Researcher: The target is pyridoxamine 5'-phosphate oxidase from unclassified Verrucomicrobiota: MKSLSSQRKDYCQGALRRADLKKIPMEQFDLWFQEASMCDAITEPNAMSLSTANCDRLLTSRMVLLKGYEKDGFRFFTNSTSIKGRHIAENPNVALLFYWPPLERQVRINGTASLLPRVETEKYFHSRPRNSQLAACASFQSMTLSNRHTLESRMQELKKKYKNQEVPVPDFWNGYLVAPHSMQFWQGRSDRLHDCFQYTKKESAWIIERLNP

The starting design is a 72-residue minibinder: MKLEDLPPERQIRILRIAIPAAEREFRALFAEARQEMKEGGPASRAKYRKMAAAFAVGRRIRKFKRRLRALE

Predicted structure:
């Protein structure tokens, strides 16, 4: 007899249904992120667009890499003296976008960005390969140095300087938490309109609404 | 002997075993990371290492699946 599992594969193609949604949007994200991470046509499932604005509402966007997430939101690490870091310091409102075309999926996030506690940033920094830690220290010099030779010699100096020591975390190297107040899950469909559900935070709970195209 | 040195049909057979095993490992690493965060407050060095390990397993799964598709 054929397995019931083969019949279920045919039934579950592509739809996003209200009954199947997790109550908490970060749990729904976790499900979709795991699926994207196992999809061979997706090169960097943790790549996300980060949109920031300064106090004059000048918008900029760039790709950053998700480095962790949990119930409180999304974590990434960057140079806090960059444009995105300066924007967040002026205006904490940000947008994130995950786009997974092979799955016909998007996750759209609106939230606020804040600096992680320094202790947490240090724990992440020291969890990285040591050469990555040293490279972060050396790359700060690229804002003050004009040639590649200086960067390479800086790496060797730092390797010697910190031999058998913990690499210090540069002051400009910071982690950020994006705490979502709304999240949209968009699922494309081959023959019709997409499915789109929005979670909106109301005080301590999440309200889920289907959005029309 | 490396996987790419084997005949294509043997590579396919190995990948069809290795991919589900790697997928189980991936899910387990994510479950461990979630449990640690529920119990432990702010993210720990160990939690970040487990997330990085999960991302690395994910890259291996995608590489294996791409190779399998190219052989089929």
């Amino acid at each position: 007899m054929k397995s019931l599992s083969s019949q279920r594969k045919d039934y579950c193609q592509g739809a996003l249904r209200r009954a199947d949604l997790k109550k908490i949007p970060m749990e729904q994200f976790d499900l979709w992120f795991q699926e994207a991470s196992m999809c061979d046509a997706i090169t960097e499932p943790n790549a996300m667009s980060l949109s920031t604005a300064n106090c004059d509402r000048l918008l900029t966007s760039r790709m950053v890499l998700l480095k962790g997430y949990e119930k409180d939101g999304f974590r990434f690490f960057t140079n806090s003296t960059s444009i995105k870091g300066r924007h967040i310091a002026e205006n904490p409102n940000v947008a994130l976008l995950f786009y997974w075309p092979p799955l016909e999926r998007q996750v759209r996030i609106n939230g606020t960005a804040s600096l992680l506690p320094r202790v947490e940033t240090e724990k992440y920094f020291h969890s990285r390969p040591r050469n990555s830690q040293l490279a972060a220290c050396a790359s700060f010099q690229s804002m003050t140095l004009s040639n590649r030779h200086t960067l390479e010699s800086r790496m060797q100096e730092l390797k010697k300087k910190y031999k058998n020591q913990e690499v210090p975390v540069p002051d400009f190297w910071n982690g950020y938490l994006v705490a979502p107040h709304s999240m949209q899950f968009w699922q494309g469909r081959s023959d019709r309109l997409h499915d789109c559900f929005q979670y909106t935070k109301k005080e301590s709970a999440w309200i889920i609404e289907r959005l029309n195209p | 002997m490396k996987l790419e040195d084997l005949p294509p049909e043997r590579q396919i057979r190995i990948l069809r075993i290795a991919i589900p095993a790697a997928e189980r490992e991936f899910r387990a690493l994510f479950a461990e990371a979630r449990q640690e965060m529920k119990e432990g407050g702010p993210a720990s060095r160990a939690k970040y290492r487990k997330m990085a390990a999960a991302f690395a397993v994910g890259r291996r799964i995608r590489k294996f699946k791409r190779r399998l598709r190219a052989l089929e």

Where does it sit?

Modeller: Its first helix lies against target Asp30, Phe33, Gln34 and Met38. Its second runs from the target helix bearing Glu120 and Ser127 to the loop around target Asp40. All structures and outcomes here are computed, and none has been measured.

Researcher: The first trial is Tyr48→Phe. The binder's tyrosine touches target Arg75, Phe77 and Tyr124 and hydrogen-bonds to Glu120. Would the variant lose grip?

Modeller: Yes, its predicted grip loosens, and it has no reliable placement. Losing the hydroxyl's bond may be responsible.

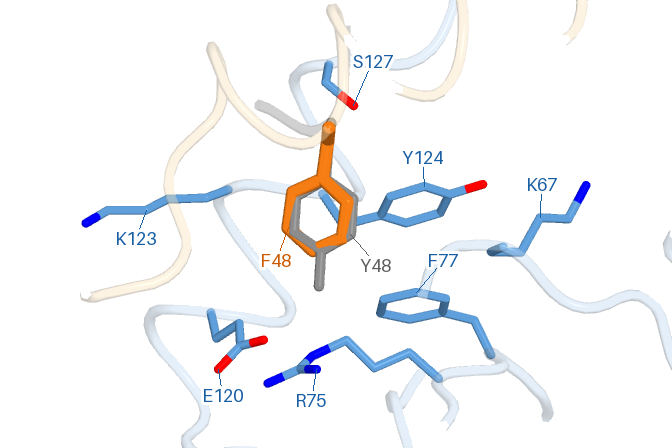
Tyr48→Phe, old side chain gray and new orange, with target Arg75, Phe77, Glu120 and Tyr124 in blue. These views use one predicted model apiece and draw its polar contacts as dashes; the text goes by what most predictions agree on, which may be fewer bonds.

Researcher: Binder Ala52 has no consistent contact. How does Ala52→Asn rank against the baseline, our best design so far?

Modeller: It is predicted to bind more strongly and becomes the baseline. Asparagine hydrogen-bonds to the side chain and backbone of target Ser127, so its amide probably supplies an attachment that alanine cannot.

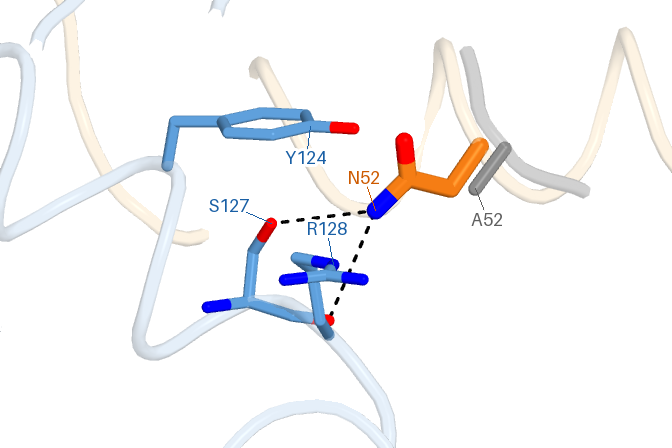
Ala52→Asn beside target Tyr124, Ser127 and Arg128.

Researcher: Glu23→Arg with Phe26→Tyr: good idea or bad? Both original residues touch target Met38, and the phenylalanine also meets Gln34 and Ser37.

Modeller: Bad; predicted binding drops sharply. No dependable pose emerges, and this trial cannot divide the blame.

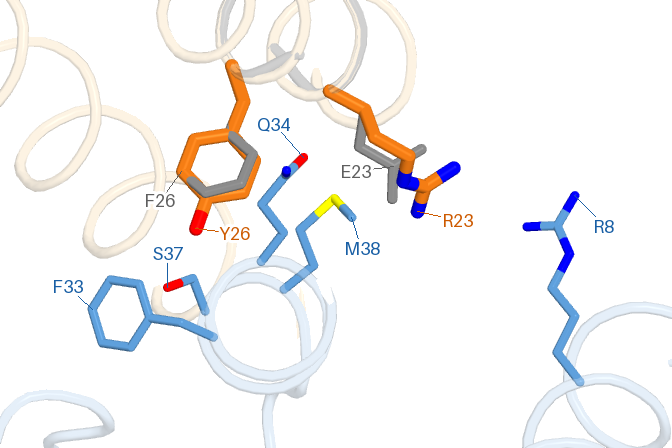
Glu23→Arg and Phe26→Tyr overlaid on the earlier pose, near target Gln34, Ser37 and Met38.

Researcher: Binder Ala21 has no steady partner. Is binding better or worse after Ala21→Arg?

Modeller: Neither; it is predicted to be similar, so alanine stays. Arginine finds no partner either, which may explain why, although binder Ala43 loses a backbone hydrogen bond to target Lys123.

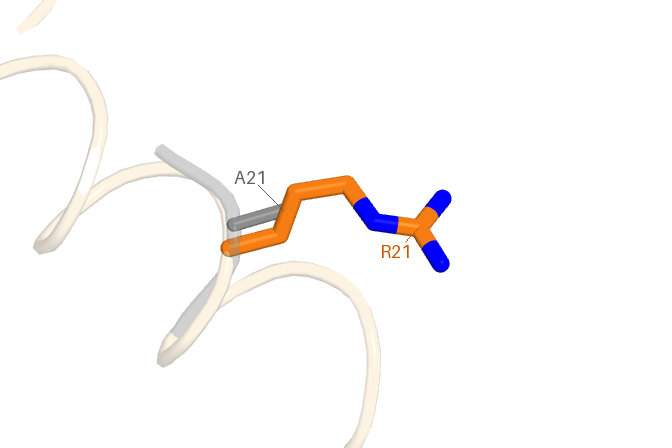
Ala21→Arg, with no target residue close enough to draw.

Researcher: Would Phe26→Thr, replacing the ring against target Gln34, Ser37 and Met38, loosen the grip?

Modeller: Yes, the modelled grip loosens. Threonine makes no lasting contact, probably being too short and polar to cover the methionine. Binder Met51 gains contact with target Tyr69, while binder Asn52 loses its bond to target Ser127's backbone.

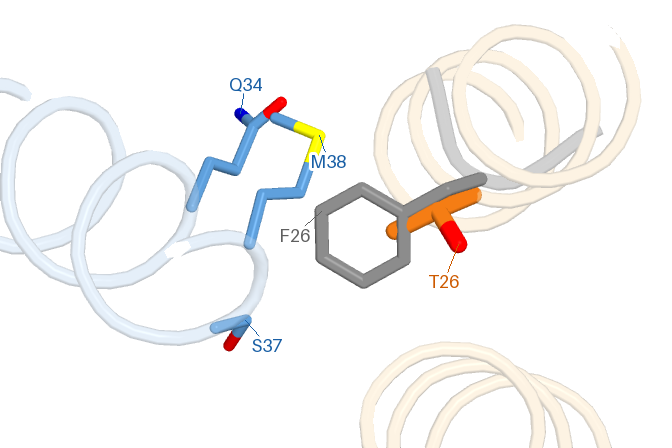
Phe26→Thr near target Gln34, Ser37 and Met38.

Researcher: On that same patch, rank Phe26→Tyr alone against the baseline.

Modeller: The baseline is predicted to be stronger. Tyrosine keeps the packing and adds a hydrogen bond to target Ser37, while binder Ala43 loses its bond to target Lys123. The new bond may not repay stripping water from the hydroxyl.

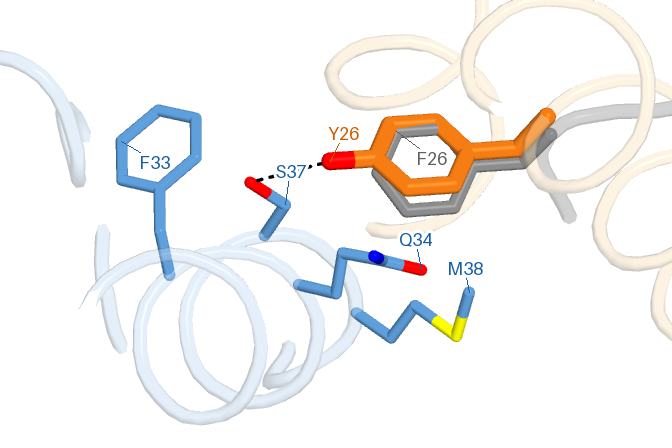
Phe26→Tyr with target Phe33, Gln34, Ser37 and Met38.

Researcher: Binder Phe30 rests on target Phe33, Gln34 and Tyr69. Is Phe30→Trp a good idea?

Modeller: No, computed binding drops. Tryptophan keeps those neighbours and hydrogen-bonds to target Asp30 and Tyr69. Its bulk may shift the binder, whose Pro42 now meets target Glu120 as its Ala43 loses the bond to target Lys123.

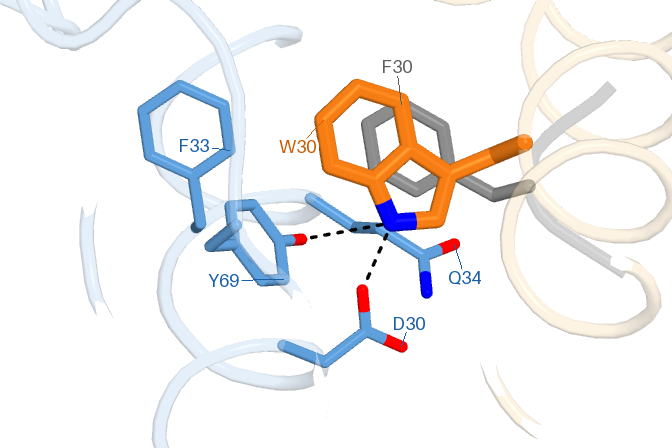
Phe30→Trp among target Asp30, Phe33, Gln34 and Tyr69.

Researcher: Better or worse after Asn52→Arg, replacing the amide bonded to target Ser127?

Modeller: Worse, the prediction says. Arginine lies against target Tyr124, Ser127 and Arg128 without those hydrogen bonds. That loss and repulsion from Arg128 probably outweigh new contacts from binder Met37 and Lys47 to target Met26 and Glu70, respectively.

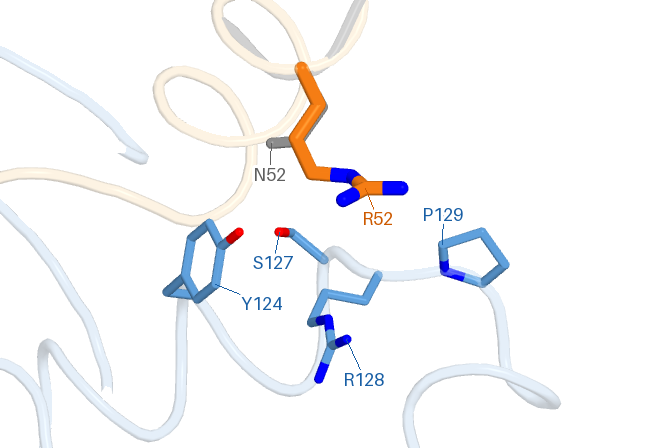
Asn52→Arg beside target Tyr124, Ser127 and Arg128.

Researcher: Binder Arg45 touches target His126 and Ser127 and pairs with Glu166; binder Phe55 touches target Phe33 and Lys67. Would Arg45→Leu with Phe55→Trp cost grip?

Modeller: Yes, a looser grip is expected. Leucine keeps only target Ser127, while tryptophan adds target Asn46, Leu66 and Gly68. Binder Ala43 again loses its bond to target Lys123. The missing salt bridge could matter, but neither mutation is tested alone.

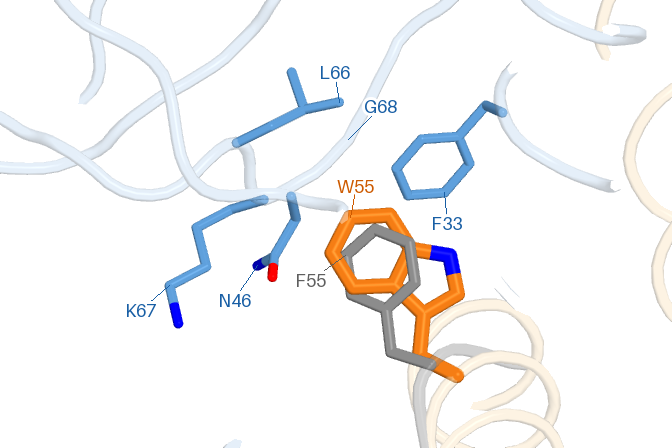
Phe55→Trp with target Phe33, Asn46, Leu66, Lys67 and Gly68.

Researcher: Binder Arg34 forms a salt bridge with target Asp30. Which is stronger, Arg34→Ala or the baseline?

Modeller: The baseline, by prediction. Alanine has no stable contact, suggesting that the charge pair contributes.

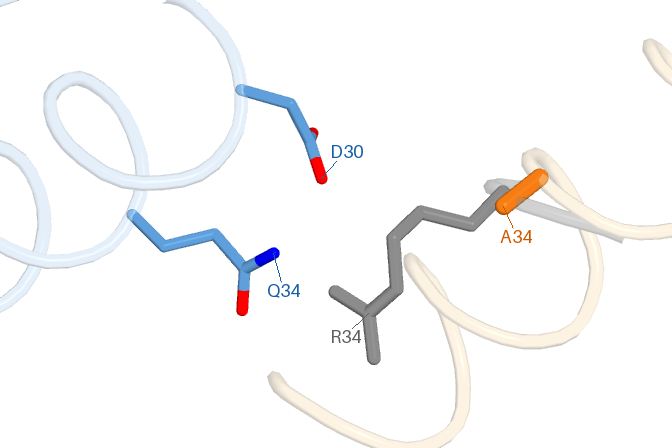
Arg34→Ala near target Asp30 and Gln34.

Researcher: Binder Lys65 hydrogen-bonds to target Met38's backbone and touches Asp40; binder Glu72 grazes target Lys2. Lys65→Asn with Glu72→Asp: good or bad?

Modeller: Bad; expected binding falls steeply, leaving no trustworthy pose. Asparagine may be too short for lysine's bond, though the two mutations are not separated.

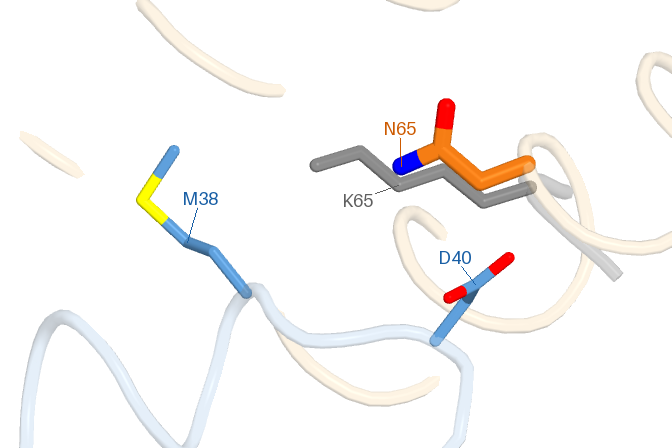
Lys65→Asn near target Met38 and Asp40.

Researcher: Binder Glu23 leans on target Met38. Does Glu23→Phe bind better or worse?

Modeller: Far worse, as modelled. A ring beside methionine sounds reasonable, but the variant cannot be placed confidently, so contacts do not explain the result.

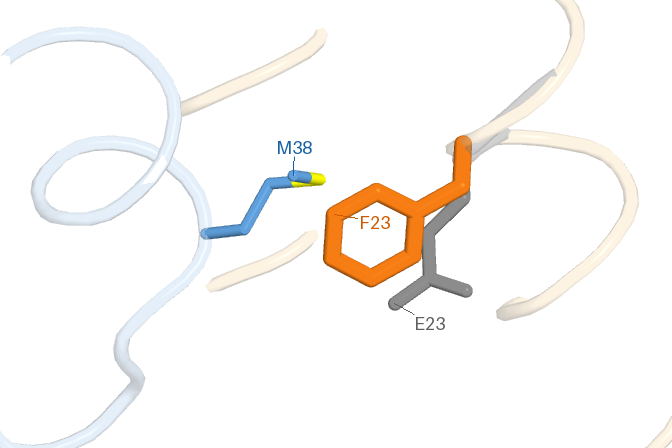
Glu23→Phe overlaid on the earlier pose, beside target Met38.

Researcher: Would Arg34→Leu, replacing the salt-bridge partner of target Asp30, weaken the hold?

Modeller: Yes, the predicted hold weakens greatly. Leucine only brushes target Glu27 and Asp30. Like alanine it lacks the charge, and a larger greasy group may suit these acids even less.

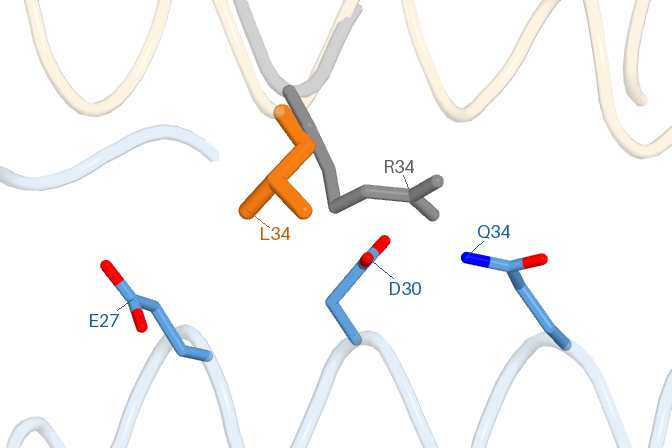
Arg34→Leu near target Glu27, Asp30 and Gln34.

Researcher: Rank Asn52→Ser plus Lys65→Asn against the baseline. The original residues hydrogen-bond to target Ser127 and Met38, respectively.

Modeller: The baseline is computed to be much stronger, and the variant's placement is uncertain. Both shorter side chains may miss their partners. Lys65→Asn is common to two large losses, but never appears alone.

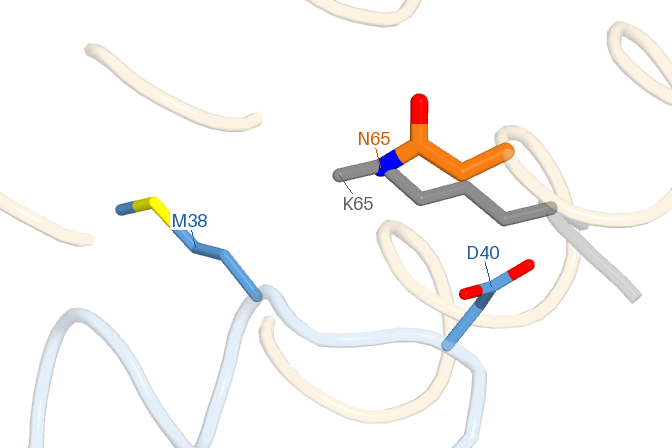
Lys65→Asn with target Met38 and Asp40.

Researcher: Binder Phe26 covers target Gln34, Ser37 and Met38, and binder Arg49 touches target Ser127. Is Phe26→Leu with Arg49→Glu a good idea?

Modeller: Yes, predicted affinity rises, and both enter the baseline. Leucine keeps target Met38 and glutamate keeps target Ser127. Binder Phe30 gains target Ser37, while binder Arg45 loses its bridge to target Glu166 and binder Ile61 leaves target Met38. Leucine may be hydrophobic cover enough, but the contacts do not explain the gain, and neither mutation can claim it alone.

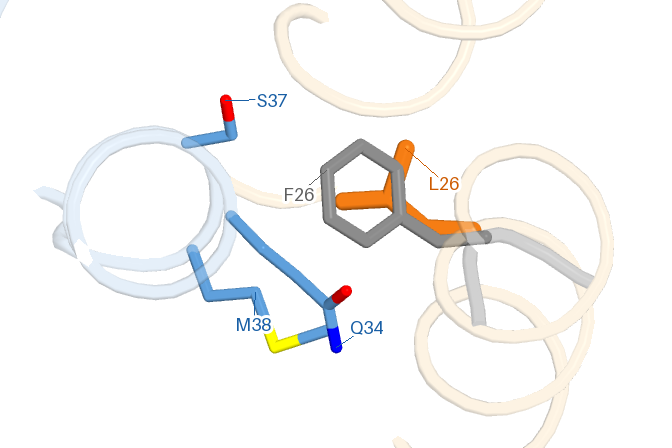
Phe26→Leu beside target Gln34, Ser37 and Met38.

Researcher: In the binder's loop, Ala43 now makes a backbone hydrogen bond to target Glu120. Better or worse after Ala43→Glu?

Modeller: Far better in the prediction, making this the baseline. Glutamate rests against target Val119. Farther away, binder Arg34 gains salt bridges to target Glu27 and Glu70 and contact with Tyr69. Binder Met37, Lys47 and Glu49 lose links to target Lys71, Glu70 and Ser127, respectively. The benefit may come from the whole binder settling differently.

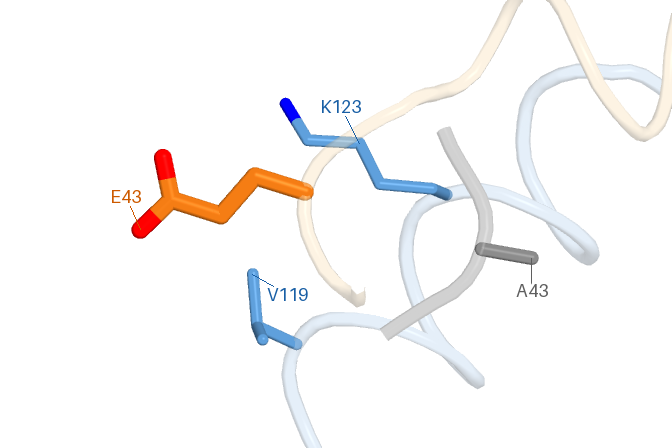
Ala43→Glu near target Val119 and Lys123, with the old binder overlaid on the new pose.

Researcher: On this baseline, binder Tyr48 hydrogen-bonds to target Arg75 and Glu120 and touches Phe77 and Tyr124. Would Tyr48→Phe lose grip here?

Modeller: No, the predicted grip is about the same, and tyrosine stays. Phenylalanine keeps the packing without the hydrogen bonds. Since this mutation hurts the starting design, the hydroxyl probably matters less once other contacts steady the binder.

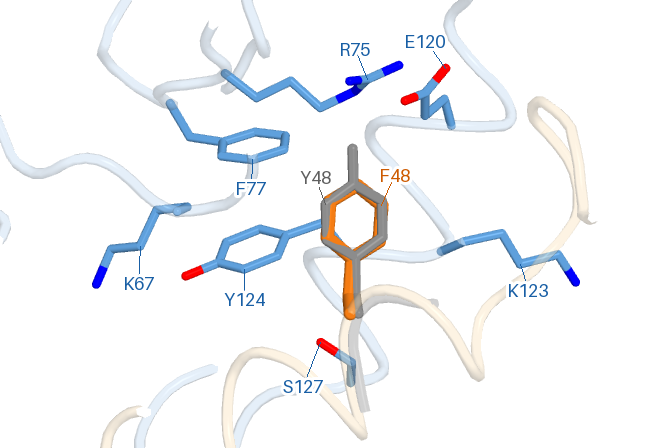
Tyr48→Phe among target Arg75, Phe77, Glu120 and Tyr124.

Researcher: Which design comes out best?

Modeller: The one carrying Phe26→Leu, Ala43→Glu, Arg49→Glu and Ala52→Asn, with a confidently modelled interface and far better predicted binding than the start: MKLEDLPPERQIRILRIAIPAAERELRALFAEARQEMKEGGPESRAKYEKMNAAFAVGRRIRKFKRRLRALE

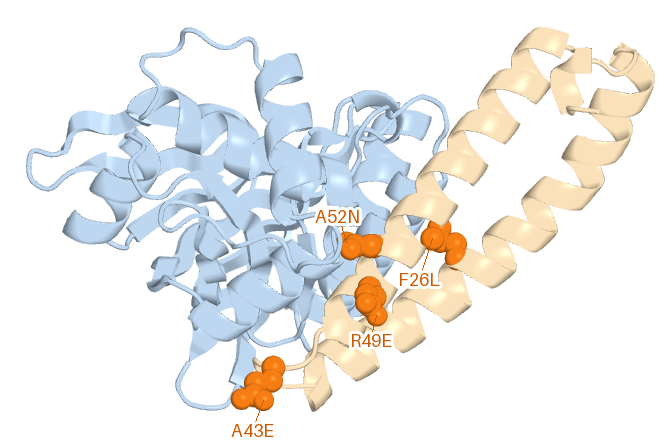
The final complex, target pale blue and binder pale orange, with side chains that differ from the start as orange spheres.

Researcher: What does this target want from a binder?

Modeller: On the binder's first helix, the predictions favor arginine at 34, facing target Glu27, Asp30 and Glu70, with phenylalanine at 30 and a nonpolar residue at 26 covering target Met38. They also favor keeping glutamate at 23 and placing another at loop position 43.

On the second helix, they favor asparagine at 52 for target Ser127 and an aromatic ring at 48, where tyrosine is safer. Glutamate at 49 is supported only alongside leucine at 26, and keeping binder Arg45, Phe55 and Lys65 likewise rests on paired mutations. Binder Arg62, Arg66 and Arg69 engage the target's Asp40 loop but are untested.

The predictions discourage alanine or leucine at binder position 34, threonine or tyrosine at 26, phenylalanine at 23, tryptophan at 30, and arginine at 52 beside target Arg128. As tyrosine at 26 and tryptophan at 30 show, an added hydrogen bond need not improve predicted binding.